This section concerns the leucine-rich repeat domain-containing protein from *Vulcanibacillus modesticaldus* and a 73-residue minibinder designed against it.

Target sequence: MKNMYRLTNLHLDFNKISDISPLKGLRSLDSLFLNNNQINDVTPLKELSSNLDVLYIWKNPITDYTPLEELEKTIIYK

Starting binder sequence: SDEMEQLSSNLILQAIAEVQEDGEFEVIVRPSPEEGGVEPEVTVVFPEDEEEAEELLERIEERFEELLEEALQ

Here is the predicted structure of the unmutated complex.
């Protein structure tokens, strides 16, 4: 069964999100706004490396930014 | 409460991630406009078809309500 995701722009900024594991598999995303949330674990974002152009993620309690290093083509505002 | 807002925020993301659709769309999530409110405000933008945007929103809201009921049981 083939899943096709067409969600391209996702604005989640200024919420109280702490669990971003559901973002795994949203490989159609071009732009993702996660700033001003309660996110610590950014590991799920590694799977978005193929298509994500821009990520906004400042103002989160992130302690380990190393998973973001796999987003080689992404412009990251942190 | 802060715990309920966090739960709602996490569940609305889960509901959005479960939606599947042909064509390009975007989703905007904002906190409840009411002080003390816990349900996020969701907007779906699907420029090719306004009726499709409404259907996507309904699917997201239905799934969110199911997830919330499960979490509170």
């Amino acid at each position: 069964m083939k899943n096709m995701y067409r969600l391209t722009n996702l604005h989640l900024d200024f919420n109280k999100i702490s669990d971003i594991s559901p973002l795994k598999g949203l490989r159609s995303l071009d732009s993702l706004f996660l700033n001003n949330n309660q996110i610590n674990d950014v590991t799920p974002l590694k799977e978005l490396s193929s298509n994500l152009d821009v990520l906004y993620i400042w103002k989160n309690p992130i302690t380990d930014y190393t998973p973001l290093e796999e987003l080689e083509k992404t412009i990251i505002y942190k | 409460s802060d715990e309920m807002e966090q739960l709602s925020s996490n569940l609305i993301l889960q509901a959005i991630a479960e939606v599947q659709e042909d064509g390009e769309f975007e989703v905007i999530v904002r906190p409840s406009p009411e002080e003390g409110g816990v349900e996020p405000e969701v907007t779906v933008v699907f420029p090719e078809d306004e009726e499709e945007a409404e259907e996507l929103l309904e699917r997201i809201e239905e799934r969110f309500e199911e997830l919330l009921e499960e979490a509170l049981q």

Both the structures and the outcomes below were computed, and nothing here was measured in the laboratory.

The first step was the replacement R30S, at the end of the binder's first strand. It underperformed the starting design in silico, by a plain margin. R30 had formed a salt bridge with target D13, whereas S30 made only slight contact with target N15. The likely reason is charge: serine is short and neutral, so it could not pair with the acidic D13. New hydrogen bonds appeared elsewhere, from the backbones of binder D22 and G23 to those of target R6 and Y5, and from binder E52 to target N3, yet the prediction still fell. R30 was kept.

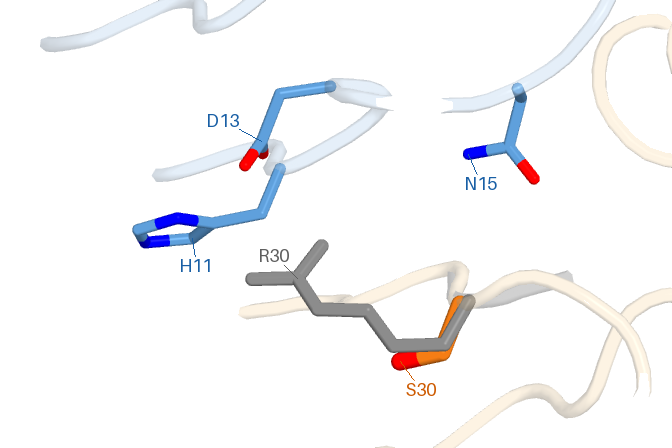
The replacement R30S with target residues H11, D13 and N15; the old side chain is gray, the new one orange and the target's residues blue. These views use one predicted model apiece and draw its polar contacts as dashes; only those that persist from model to model count as bonds in the text.

The second step, N10H, changed a residue in the middle of the binder's first helix. A large predicted loss followed. The N10 side chain had hydrogen-bonded to the backbone of target S18 and D19 and to the side chain of S18, while also lying against D19. H10 kept a hydrogen bond to D19 and gained contact with target P22, but the bonds to S18 and to the backbone were gone. Nearby, binder D2 lost its salt bridge with target K16, and binder Q6 exchanged its packing against K16 and S18 for hydrogen bonds to the same two residues. Histidine is larger than asparagine and differs in shape, which may be why it could not take over the same set of bonds. N10 stayed in the best design so far.

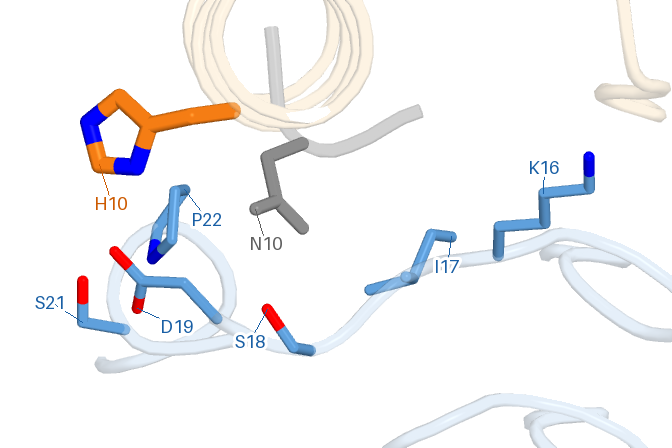
The replacement N10H with target residues K16, I17, S18, D19, S21 and P22.

Next came D22H, in the loop between the binder's first helix and first strand. The variant came out plainly behind in the prediction. D22 had made only marginal contact with target R6, while H22 formed a backbone-to-backbone hydrogen bond with target Y5 and rested against it. On contacts alone the replacement looked like an improvement, so the modelled interface does not explain the loss. D22 was retained.

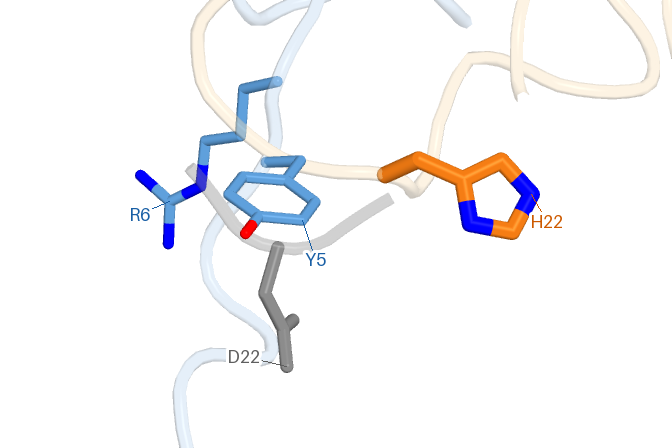
The replacement D22H with target residues Y5 and R6.

The fourth step was L13F, on the face of the first helix that meets the target's hydrophobic patch. This replacement was predicted to be harmful, though not drastically so. L13 had packed against target L12, I20, P22 and L23; F13 touched all four and added I17 and L26. More contact did not bring a better prediction. One possible reason is size, since the aromatic ring is bulkier than leucine and may have been harder to accommodate among these side chains. L13 remained in place.

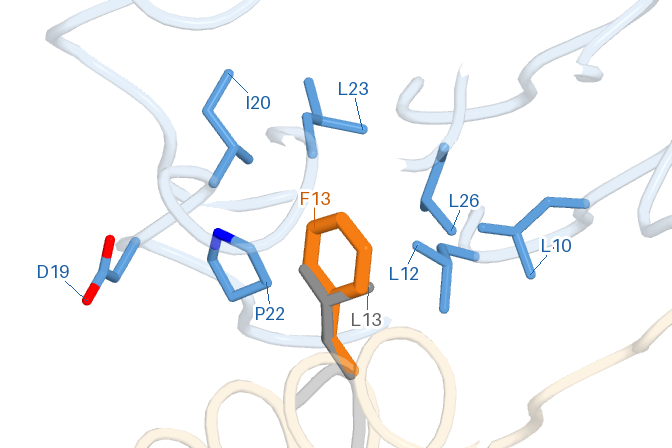
The replacement L13F with target residues L10, L12, D19, I20, P22, L23 and L26.

A double replacement followed, N10H/L13Y, altering two neighboring contact positions of the first helix together. It came out far behind the best design so far. Neither new side chain was placed reliably by the prediction, so no contacts can be read for H10 or Y13. N10H had already brought a large predicted loss by itself, which makes it a sufficient explanation here; what L13Y added cannot be separated. Neither replacement was carried forward.

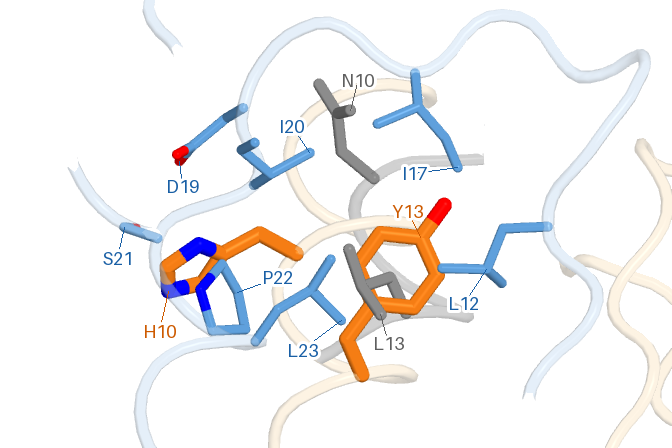
The replacements N10H and L13Y with target residues L12, I17, D19, I20, S21, P22 and L23.

The sixth step joined Q6E, in the first helix, to G23S, in the loop before the first strand. Together they gave a plain predicted loss. Q6 had lain against target K16 and S18 and hydrogen-bonded to target Q38. E6 hydrogen-bonded to S18 and still touched it, but its contacts with K16 and Q38 were missing, even though its negative charge could in principle have suited the lysine. Residue 23 grazed target R6 both before and after, and binder I16 gained contact with target L10. The lost contacts at position 6 may have mattered, but the pair was not split, so the blame cannot be assigned. Q6 and G23 stayed.

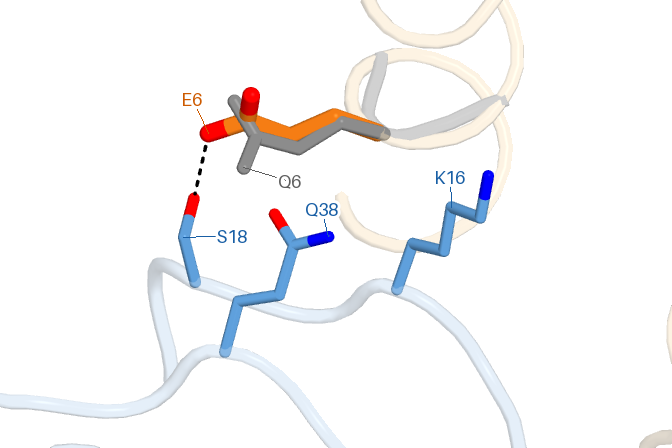
The replacement Q6E with target residues K16, S18 and Q38.

In the next step, D2N near the start of the first helix was combined with L13Y. The pair was predicted to be strongly harmful. D2 had formed a salt bridge with target K16, and L13 had filled the hydrophobic patch around target L12, I20, P22 and L23. The prediction again gave no dependable position for either new side chain. Asparagine has no charge to offer the lysine, and tyrosine brings a polar hydroxyl toward a greasy surface, so either change could plausibly have contributed. Both original residues were retained.

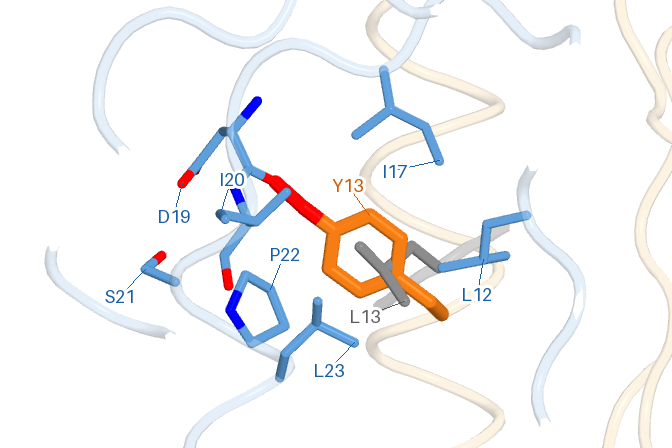
The replacement L13Y with target residues L12, I17, D19, I20, S21, P22 and L23.

The eighth step paired Q14R, in the first helix, with E65R, in the binder's second helix. This variant outperformed the best design so far in silico, by a plain margin. Q14 had only rested against target P22; R14 kept that contact and added a salt bridge with target D19. Position 65 had no lasting contact with the target before or after its change. The new pairing of opposite charges is the likelier source of the gain, although E65R was never tested apart from it. Both replacements were carried forward, and the later steps were built on them.

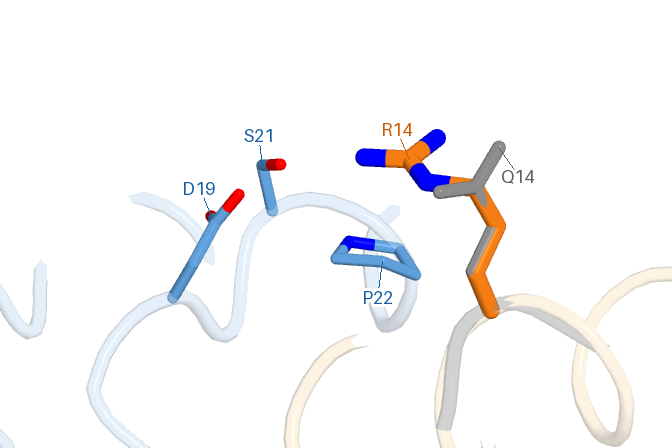
The replacement Q14R with target residues D19, S21 and P22.

Step nine combined E21M, in the loop after the first helix, with V27I, in the first strand. The prediction again showed a plain gain. E21 had made only passing contact with target M4 and R6, whereas M21 lay against target L7. I27 kept everything V27 had done: packing against target L7 and L10, and backbone-to-backbone hydrogen bonds with target N9 and H11. Binder F25, meanwhile, lost its packing against target R6 and L7. Both replacements added hydrophobic bulk near L7, which may account for the improvement, but their shares cannot be told apart. M21 and I27 joined the best design so far.

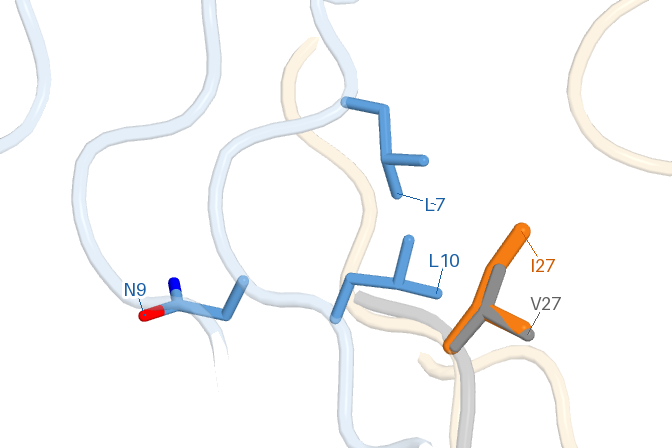
The replacement V27I with target residues L7, N9 and L10.

The loop was then revisited with D22P. The result was a plain predicted loss. D22 had been in slight contact with target N3 and M4, while P22 of the binder packed against target Y5. Binder F25 regained its contacts with target R6 and L7, and binder M21 lost its contact with L7. As with the histidine tried earlier at this position, added contact with Y5 did not translate into a better prediction, and the contacts give no clear reason. D22 was kept once more.

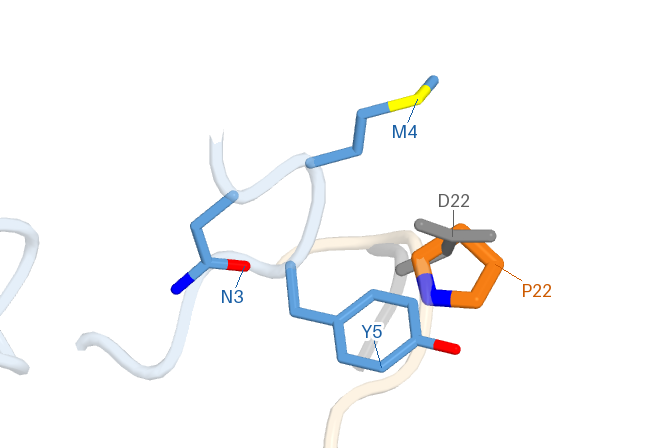
The replacement D22P with target residues N3, M4 and Y5.

The eleventh step made the replacements D2E/G23A. They were predicted to be strongly harmful as a pair. E2 kept the negative charge of D2 but hydrogen-bonded to target Q38, and the salt bridge with target K16 disappeared. A23 packed against target Y5 and formed backbone-to-backbone hydrogen bonds with Y5 and R6; binder D22 and E24 gained similar bonds with Y5 and R6 respectively, while binder M21 lost its contact with target L7. The missing salt bridge may have contributed, since glutamate's longer side chain need not meet the lysine as aspartate's did. The pair was not separated, however, so the loss belongs to neither alone. D2 and G23 remained.

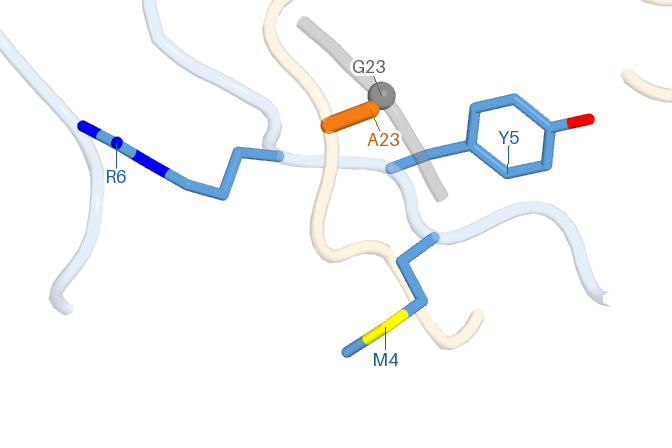
The replacement G23A with target residues M4, Y5 and R6.

V29Q, in the first strand, was tested next. It fell far behind the best design so far in the prediction. Both V29 and Q29 packed against target L12, and both kept the same backbone hydrogen bonds to target H11 and N15. The listed contacts at this position were therefore unchanged. Polarity offers a possible reason: glutamine puts an amide where valine had placed a purely hydrophobic side chain beside leucine. Binder D22 and F25 also gained contacts with target M4 and Y5, and binder M21 lost its contact with target L7. V29 was retained.

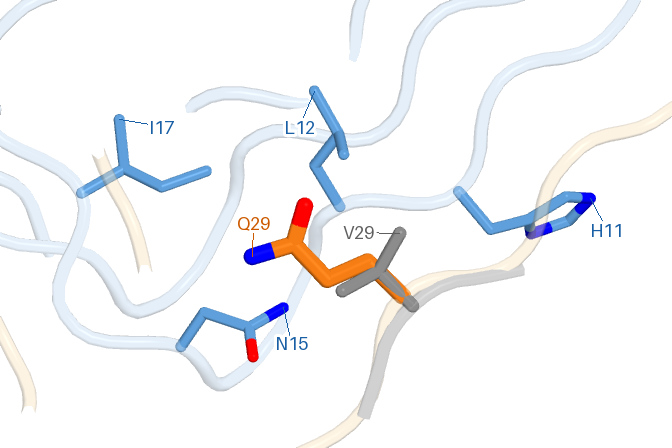
The replacement V29Q with target residues H11, L12, N15 and I17.

The following step changed two adjacent loop residues, Q20R/M21I. The pair was predicted to be harmless, leaving the outcome about level with that of the best design so far. Residue 20 had no lasting contact with the target in either form, and I21 packed against target L7 as M21 had done. The backbone hydrogen bond from binder F25 to target T8 was no longer seen, without a visible cost. Exchanging one hydrophobic side chain for another may explain why so little changed. Neither replacement was carried forward.

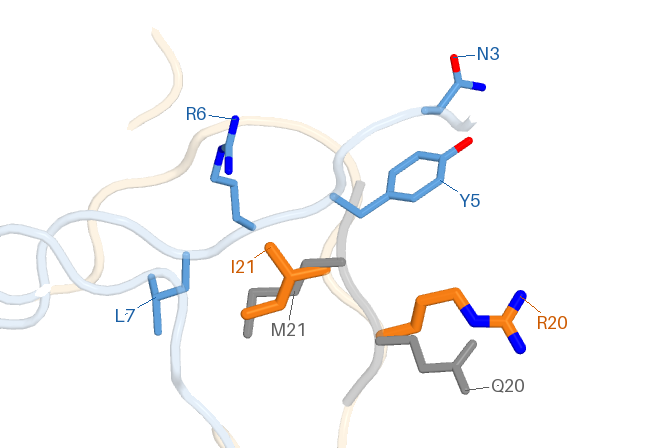
The replacements Q20R and M21I with target residues N3, Y5, R6 and L7.

Step fourteen combined N10D, in the first helix, with F25L, at the start of the first strand. It underperformed in silico, by a plain margin. D10 reproduced the contacts of N10 with target S18 and D19, although it placed a negative charge beside the acidic D19. L25 packed against target Y5 and L7 and kept the backbone-to-backbone hydrogen bonds with R6 and T8, but a further backbone hydrogen bond to T8 was lost. Repulsion between the two acids is one possible cause; the pair leaves open how much either replacement contributed. N10 and F25 stayed.

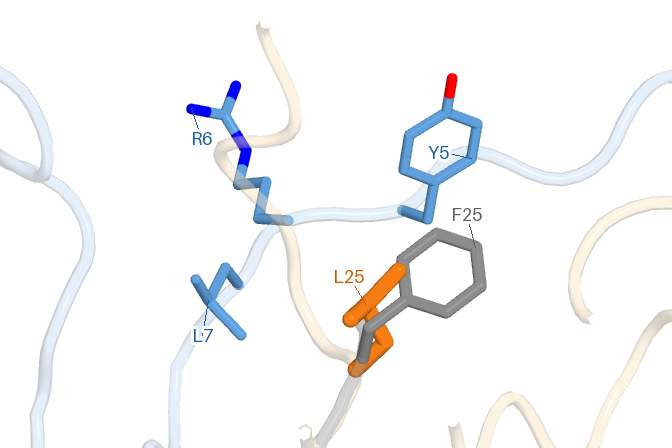
The replacement F25L with target residues Y5, R6 and L7.

Position 25 was then changed alone, by F25Y. The replacement came out plainly ahead in the prediction. All of F25's backbone hydrogen bonds with target R6 and T8 were kept, and Y25 also packed against target R6 and L7, which F25 in the best design so far had not done. Tyrosine keeps the aromatic ring and adds a hydroxyl, a combination that may suit a spot shared by a charged and a hydrophobic residue. Elsewhere, binder A17 gained contact with target L26 and binder G23 a backbone hydrogen bond with target Y5, while binder M21 lost its contact with L7. Y25 was carried forward.

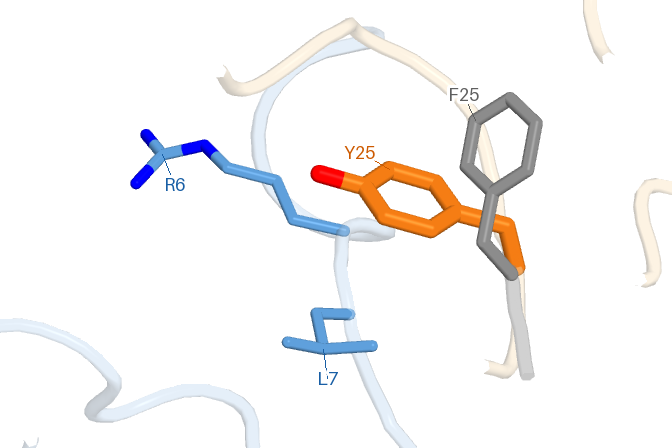
The replacement F25Y with target residues R6 and L7.

The sixteenth step was E58R, in the binder's second helix. It was predicted to make no real difference. Neither E58 nor R58 had a lasting contact with the target, which fits the flat outcome even though the charge was reversed. E58 was left in place.

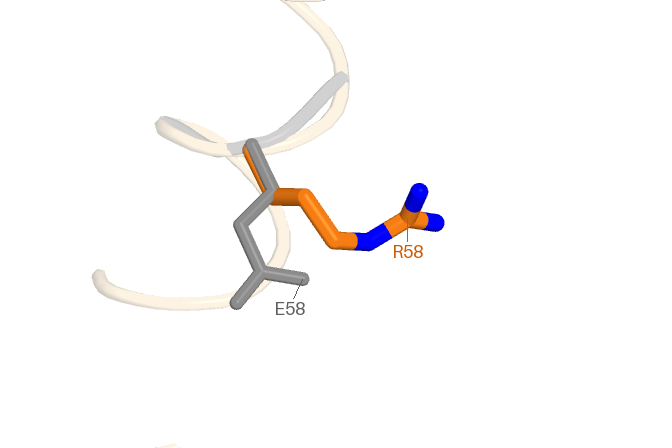
The replacement E58R, with no target residue close enough to be drawn.

The best design overall was therefore the one reached with F25Y. It carried Q14R, E21M, F25Y, V27I and E65R, and was predicted to be far better than the starting design.

Final binder sequence: SDEMEQLSSNLILRAIAEVQMDGEYEIIVRPSPEEGGVEPEVTVVFPEDEEEAEELLERIEERFRELLEEALQ

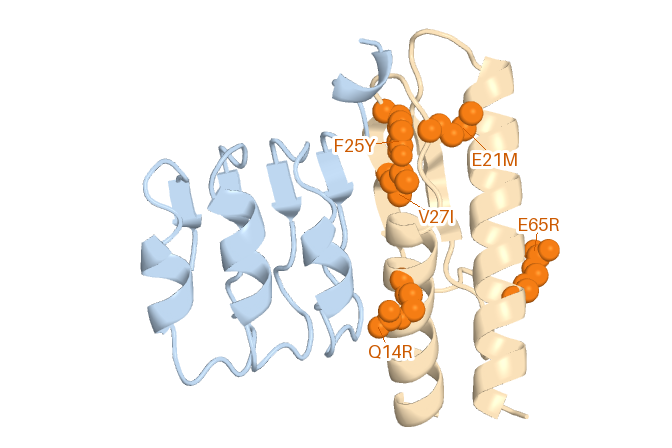
The whole final complex, with the target in pale blue, the binder in pale orange and the side chains that differ from the start as orange spheres.

Taken together, the predictions favored a binder that met this target with one face of its first helix and with its first strand. Near the start of the helix, D2 and E5 offered negative charge to target K16. Both replacements at D2 accompanied large losses, though always with a partner, so an acid there, and aspartate in particular, was favored only tentatively. N10 called for a compact side chain able to hydrogen-bond to S18 and the backbone beside it: histidine was clearly disfavored, and aspartate remained in doubt because it was tested only with F25L. Position 13 favored leucine against L12, I20, P22 and L23; phenylalanine was worse despite more contacts, and tyrosine appeared only in failing pairs. At position 14, arginine was favored for its salt bridge with D19, with the reservation that E65R came with it.

Along the strand, position 25 favored an aromatic side chain, tyrosine over phenylalanine, near R6 and L7. Positions 27 and 29 suited hydrophobic residues, with isoleucine at 27 supported only as part of a pair and glutamine at 29 strongly disfavored. R30 was needed opposite D13, where losing the positive charge was costly in the prediction. In the connecting loop, a hydrophobic residue at 21 was compatible with the better designs, D22 was best left alone, and changes to G23 appeared only in losing pairs. The broader caution was that added contacts did not guarantee a better prediction, as L13F, D22H and D22P all showed, and that changes far from the target, such as E58R, could leave it untouched.